User: A tryptophan sits between two cysteines at the binding site of this target, NrdH-redoxin from Chloroflexota.

Target: MARSFPVGRVDLSKEVVKLRKVKLYALSTCGWCRKTKRFLDANNVDYEYEYVDLLTGNDKVRALAEVEQYNPRKSFPTVVVQNGDTHVVIGYKESRLREVLGL

Starting nanobody: QVQLQESGGGLVQAGGSLRLSCAASGSIFRMSDMGWYRQAPGKQRELVAHSITEDNIKYADSVKGRFTISRDNAKNTVYLQMNSLKPEDTAVYYCNALLQLSEDYGQYYWGQGTQVTVSS

Backbone model:
Amino acid sequence: MARSFPVGRVDLSKEVVKLRKVKLYALSTCGWCRKTKRFLDANNVDYEYEYVDLLTGNDKVRALAEVEQYNPRKSFPTVVVQNGDTHVVIGYKESRLREVLGL
Amino acid sequence: QVQLQESGGGLVQAGGSLRLSCAASGSIFRMSDMGWYRQAPGKQRELVAHSITEDNIKYADSVKGRFTISRDNAKNTVYLQMNSLKPEDTAVYYCNALLQLSEDYGQYYWGQGTQVTVSS
């Protein structure tokens, strides 16, 4: 997973770290979603999240399509980790999250 | 088993009305974030009406003033009242809702779709 840089930039370790993407698809009203978010926060994971149940319009349509692409059941929470490979963690699963995230 | 089922579609003349229903069946902790979508042949599915909560309702511009979304929480049912129908409203209409099966998790479900055909 190499990225090209302008001449004179060589810090590939920062680009590899920045290329890892963690996204939590969540519901504002679900207990497993809250536990998953607490786990990620407590372990200082750099991640993005969306409360899909609070989205409207095209954002809602987009988010549901994204979830379905990774998790056809469209169930929550769904965590997607992209670090060269794609890993999907469905439900509240601390052991799997530690494994996938290197914790 | 948990599912959403639409009903109320059919053939209607322009200017007419239809009322769609979508009911959840099975053991449900909470039904929320209910919406109606439609898809005409060769087009992308589009949002028609969205009831995030009873007090937070959004409509597509093309249906404002003609369509009304409502809900009956006791029956786990969402409705779409469609008035002043136009031929361009012809589509398969889909219900979408968040069904929480417990306090801990939930899932979005789609219904099977119901055809609405508006003749001129």
């Amino acid at each position: 997973m190499a990225r090209s840089f302008p001449v004179g930039r060589v810090d590939l370790s920062k680009e590899v770290v920045k290329l890892r993407k963690v996204k939590l698809y969540a519901l504002s009203t679900c207990g497993w979603c809250r536990k998953t978010k607490r786990f990620l926060d407590a372990n200082n994971v750099d991640y993005e999240y969306e409360y899909v149940d609070l989205l409207t319009g095209n954002d809602k349509v987009r988010a549901l399509a994204e979830v379905e692409q990774y998790n056809p059941r469209k169930s929550f929470p769904t965590v997607v980790v992209q670090n060269g490979d794609t890993h999907v963690v469905i439900g509240y699963k601390e052991s799997r999250l530690r494994e996938v995230l290197g914790l | 088993q948990v599912q959403l089922q639409e009903s109320g579609g059919g053939l209607v003349q322009a200017g007419g009305s239809l009322r769609l229903s979508c009911a959840a069946s099975g053991s449900i902790f909470r039904m929320s974030d209910m919406g109606w979508y439609r898809q005409a042949p060769g087009k992308q599915r589009e949002l028609v009406a969205h009831s995030i909560t009873e007090d937070n309702i959004k409509y597509a511009d093309s249906v404002k003033g003609r369509f009304t979304i409502s809900r009956d929480n006791a029956k786990n049912t969402v409705y779409l009242q469609m008035n002043s129908l136009k031929p361009e409203d012809t589509a398969v209409y889909y219900c979408n809702a968040l069904l929480q099966l417990s306090e801990d998790y939930g899932q979005y479900y789609w219904g099977q779709g119901t055809q609405v055909t508006v003749s001129s």

How should I read the results?

Reply: Every structure and outcome is computed, with nothing measured in a lab. Numbering is sequential along each chain, and all mutations are in the binder. Its CDR3 runs along the target's W32 and R73 to F76, while CDR1 and CDR2 face the target's D53, T56 and K60.

User: In CDR3, G106 makes a backbone hydrogen bond with target F76. Would G106->L be preferred over the starting design?

Reply: No, the start is predicted to bind far better. The candidate has no reliable placement, perhaps because this close backbone approach leaves no room for leucine.

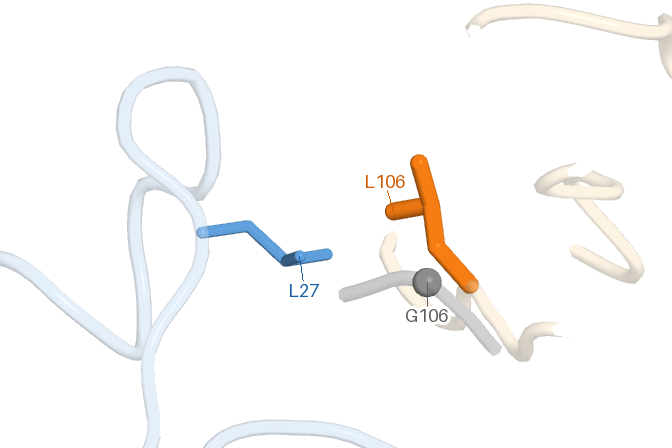
G106->L near target L27, with the old side chain gray, the new one orange and target residues blue. These views use one predicted model apiece and draw its polar contacts as dashes; the discussion ignores those that don't recur across predictions.

User: In CDR3, N96 grazes target L64, and E103 bonds backbone to backbone with target G31. Does N96->V/E103->H impair binding?

Reply: Yes, predicted binding is severely impaired. The nanobody docks elsewhere, V96 against target F5 and H103 against target G102. Either mutation could be responsible.

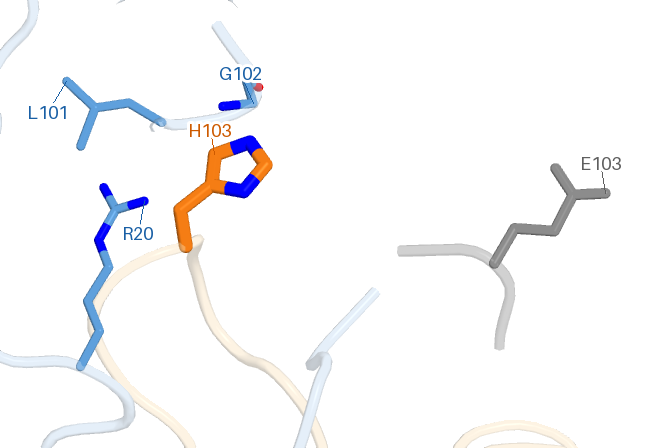
E103->H near target R20, L101 and G102, with the old binder overlaid on the new pose.

User: I52 in CDR2 rests against target T56. Is I52->T bad news for binding?

Reply: Yes, predicted binding suffers greatly, and the pose becomes uncertain. A smaller, more polar side chain may cover this patch poorly.

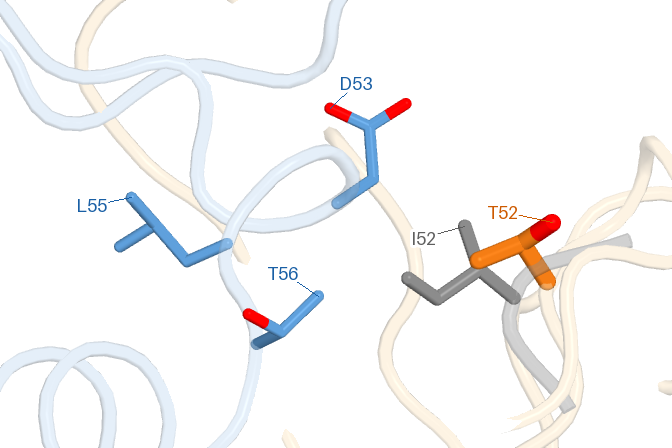
I52->T overlaid on the earlier pose, near target D53, L55 and T56.

User: R30 in CDR1 brushes target T29, and Y105 in CDR3 lies against target W32. Is the binder improved by R30->I/Y105->W?

Reply: It appears not; predicted binding worsens sharply, with no dependable pose. The larger ring might crowd the target's tryptophan, but neither mutation is isolated.

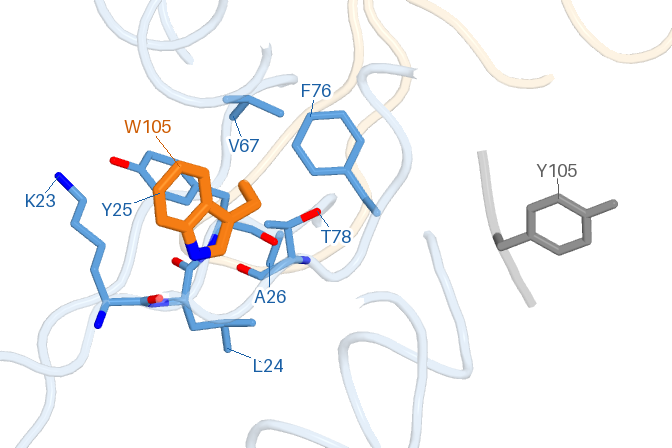
Y105->W overlaid on the earlier pose, near target Y25, F76 and T78.

User: Y108 in CDR3 touches target V52, K60, L64 and F76, hydrogen-bonding to K60 and the K74 backbone. Binder N96 skims target L64. Predict the outcome of N96->W/Y108->F.

Reply: Complex formation is predicted to be strongly disfavored, and no clear pose emerges. Added bulk at 96 or the missing hydroxyl at 108 could explain it.

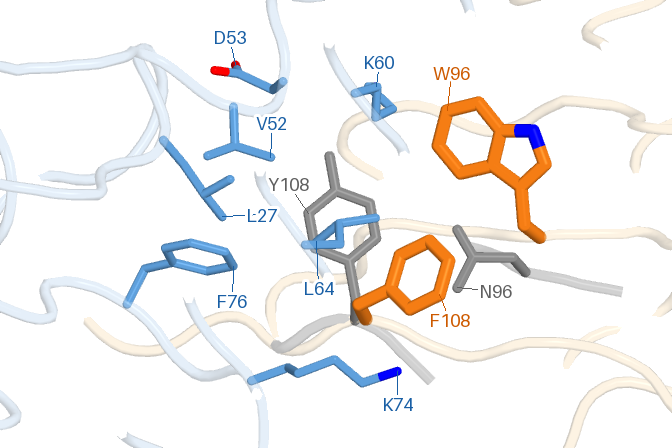
Y108->F and N96->W near target V52, K60, L64 and F76.

User: In CDR3, L98 contacts target L27, and D104 nestles against target W32, bonding to its backbone. Would L98->H/D104->S be preferred?

Reply: No, the start is expected to bind far better. The candidate's placement is unresolved; histidine may suit the nonpolar contact poorly, or serine may support the loop less well.

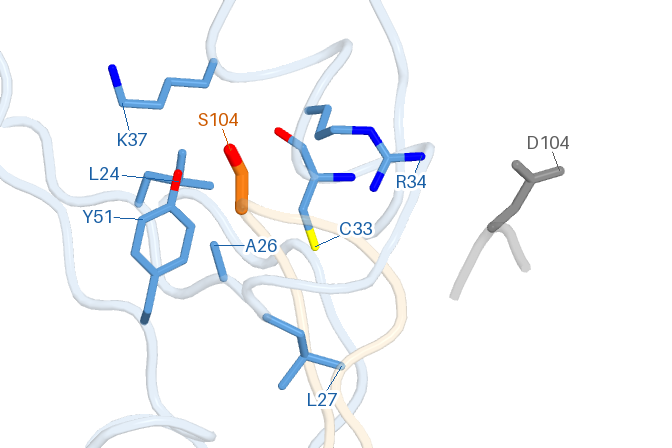
D104->S overlaid on the earlier pose, near target L27, C33 and R34.

User: Back to I52, against target T56. Does I52->D impair binding?

Reply: Yes, predicted binding drops steeply, again without a trustworthy pose. Together with threonine, this suggests that the position prefers a nonpolar side chain, for packing or for CDR2's shape.

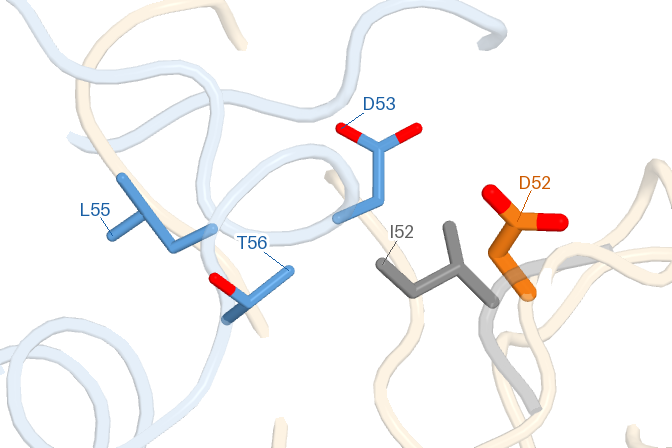
I52->D overlaid on the earlier pose, near target D53, L55 and T56.

User: S32 in CDR1 has no consistent target contact. Real talk, is S32->G bad news?

Reply: No, good news: predicted binding rises greatly, making this the current lead. Glycine makes no steady contact either, but binder H50 gains a hydrogen bond to target T56 and binder W110 reaches target K74, while I52 leaves T56. The effect seems indirect, perhaps through letting CDR1 relax.

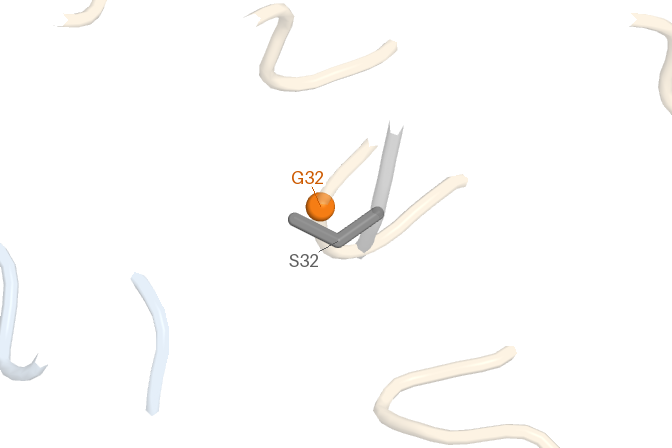
S32->G, with no target residue close enough to draw.

User: D33 in CDR1 forms a salt bridge with target K60, and Y105 now touches target W32 and S75. Is the current lead improved by D33->T/Y105->R?

Reply: It appears not; modelled binding is far worse, and the pose is undetermined. Losing the charge pair or placing arginine near target R73 could each hurt.

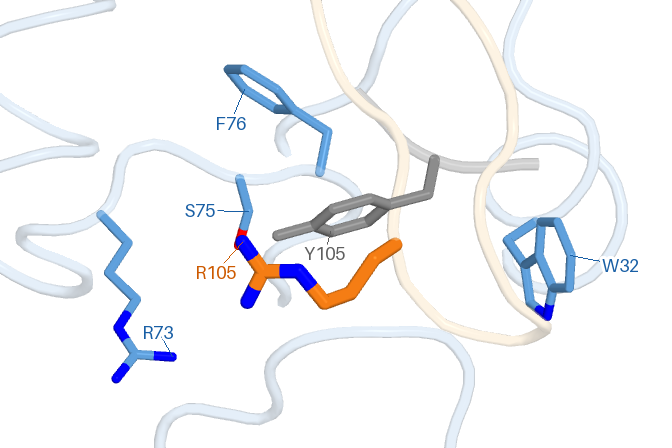
Y105->R near target W32, R73, S75 and F76.

User: In CDR3, Q100 hydrogen-bonds to target T29. Q107 touches target R73 and S75, bonding to the R73 backbone. Predict the outcome of Q100->M/Q107->R.

Reply: Complex formation is predicted to be favored, and this becomes the current lead. M100 trades the hydrogen bonds for contact with target C30, while R107 keeps glutamine's contacts. Methionine plausibly suits the nonpolar cysteine, though either mutation may supply the gain.

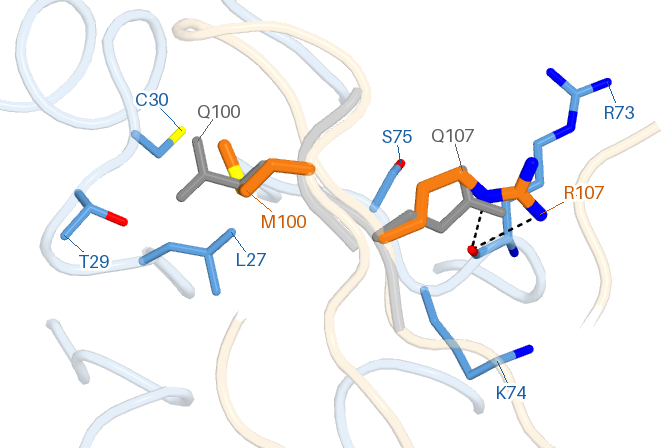
Q100->M and Q107->R near target T29, C30, R73 and S75.

User: K58 in CDR2 grazes target T56, and E103 bonds to the target's G31 backbone. Would K58->I/E103->L be preferred?

Reply: No, the current lead is predicted to bind far better. I58 settles against target T56, but L103 loses steady contact, D104 loses its bond to target W32, and framework L47 leaves target T56 and K60. A disturbed CDR3 tip is a plausible, unproven cause.

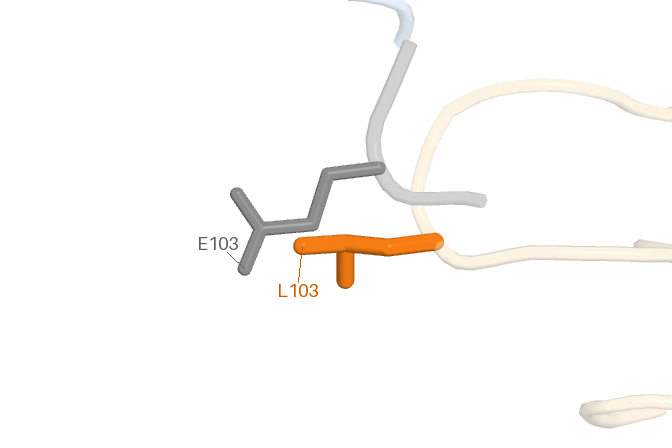
E103->L, with no target residue close enough to draw.

User: K58 only brushes target T56. Does K58->Q alone impair binding?

Reply: No; predicted binding is left about intact, and the current lead stays. Q58 meets target T56, and binder R30 and Y108 gain contacts with target T29 and K74. Binder L47 and H50 lose interactions with T56, and Y37 leaves target V61, so the changes may cancel.

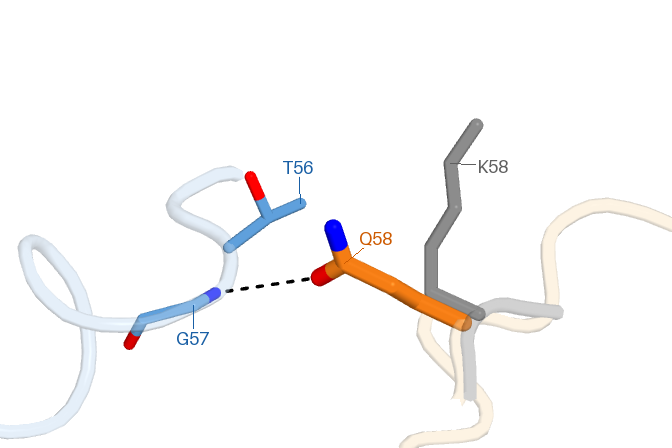
K58->Q near target T56 and G57.

User: R30 and K58 lightly touch target T29 and T56, respectively. Is R30->Q/K58->Q bad news?

Reply: No, the prediction is neutral, so neither is kept. Q58 again meets target T56, with the same losses nearby, and Q30 has no lasting contact. The arginine at 30 seems dispensable here.

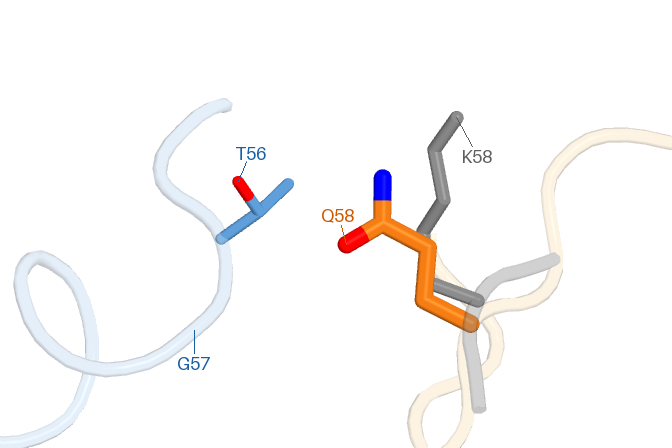
K58->Q near target T56 and G57.

User: Y108 lies among target V52, K60, L64 and F76 and bonds to the K74 backbone. Is the binder improved by Y108->Q?

Reply: It appears not; predicted binding worsens greatly. The nanobody shifts to another pose, with Q108 bonding to target T86. A long polar side chain may fit this largely nonpolar pocket badly.

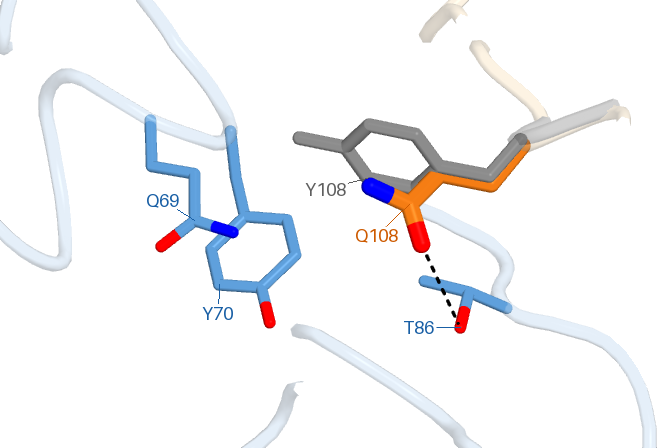
Y108->Q near target Q69, Y70 and T86, with the old binder overlaid on the new pose.

User: With Y108 still in that pocket and K58 skimming target T56, predict the outcome of K58->N/Y108->S.

Reply: Complex formation is predicted to be favored, giving a new current lead. N58 contacts target T56, and S108 keeps the backbone bond to target K74. Binder Y37, I52 and L98 gain target L64, L54 and V52, respectively, while Y105, R107 and W110 each lose a contact. Unlike glutamine, serine may be small enough to let neighbors close in, though N58 could contribute too.

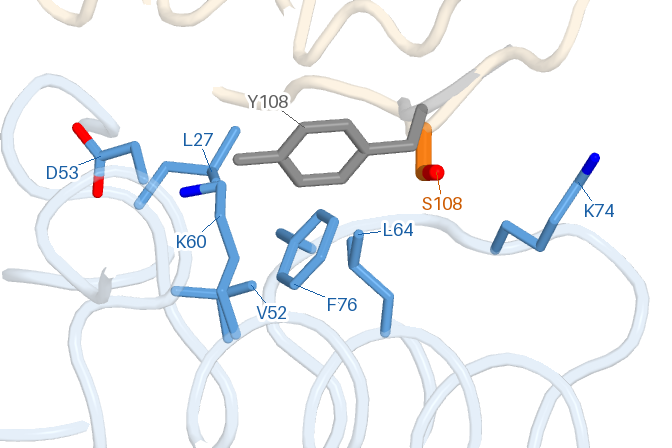
Y108->S near target V52, L64, K74 and F76.

User: R30 sits at the edge of target T29, and Y105 leans on target W32. Would R30->E/Y105->N be preferred?

Reply: No, the current lead is expected to bind far better, and the candidate finds no convincing pose. Since position 30 tolerates glutamine, losing the tyrosine ring is suspect, but the charge reversal could also matter.

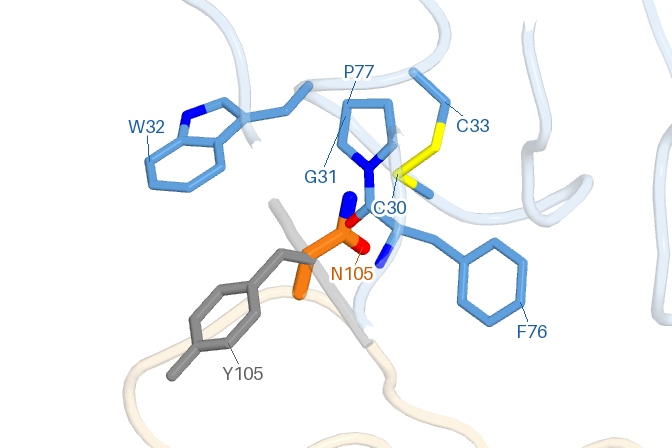
Y105->N overlaid on the earlier pose, near target C30, W32 and F76.

User: R107 bonds to the target's R73 backbone and touches its K74 and S75, while S108 bonds to the K74 backbone. Does R107->L/S108->H impair binding?

Reply: Yes, predicted binding falls heavily, leaving the pose in doubt. Leucine offers no side-chain hydrogen bond, and histidine may crowd the rearranged pocket; their effects cannot be separated.

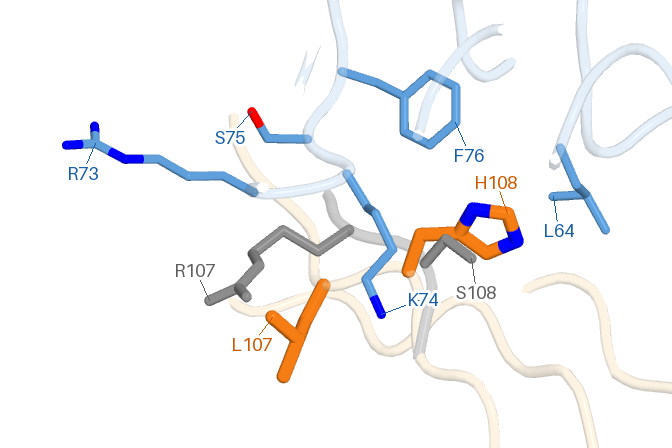
R107->L and S108->H overlaid on the earlier pose, near target R73, K74 and S75.

User: Which design is best overall?

Reply: The one carrying S32->G/K58->N/Q100->M/Q107->R/Y108->S. It has a confidently modelled interface and is predicted to bind far better than the start.

Final design: QVQLQESGGGLVQAGGSLRLSCAASGSIFRMGDMGWYRQAPGKQRELVAHSITEDNINYADSVKGRFTISRDNAKNTVYLQMNSLKPEDTAVYYCNALLMLSEDYGRSYWGQGTQVTVSS

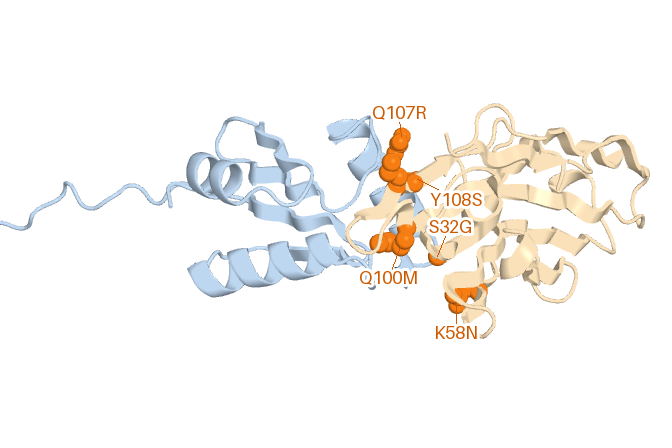
The final complex, with the target pale blue, the binder pale orange and changed side chains as orange spheres.

User: What does this target want from a binder?

Reply: The predictions favor a CDR3 that bonds to the target's backbone: E103 and D104 at target G31 and W32, G106 at F76, and R107 and S108 at R73 and K74. They favor glycine at 106 and a long hydrogen-bond donor at 107, with Y105 against target W32, L98 against L27 and V52, and M100 against C30.

Outside CDR3, the favored design has glycine at 32, acidic D33 paired with target K60, H50 and N58 at target T56, and nonpolar I52 at target L54. Framework Y37 and W110 cover target L64, apparently helped by a small residue at 108.

The predictions argue against leucine at 106, threonine or aspartate at 52, and glutamine at 108. Replacing D33, N96, L98, E103, D104 or Y105 also looks risky, although that evidence comes only from paired mutations.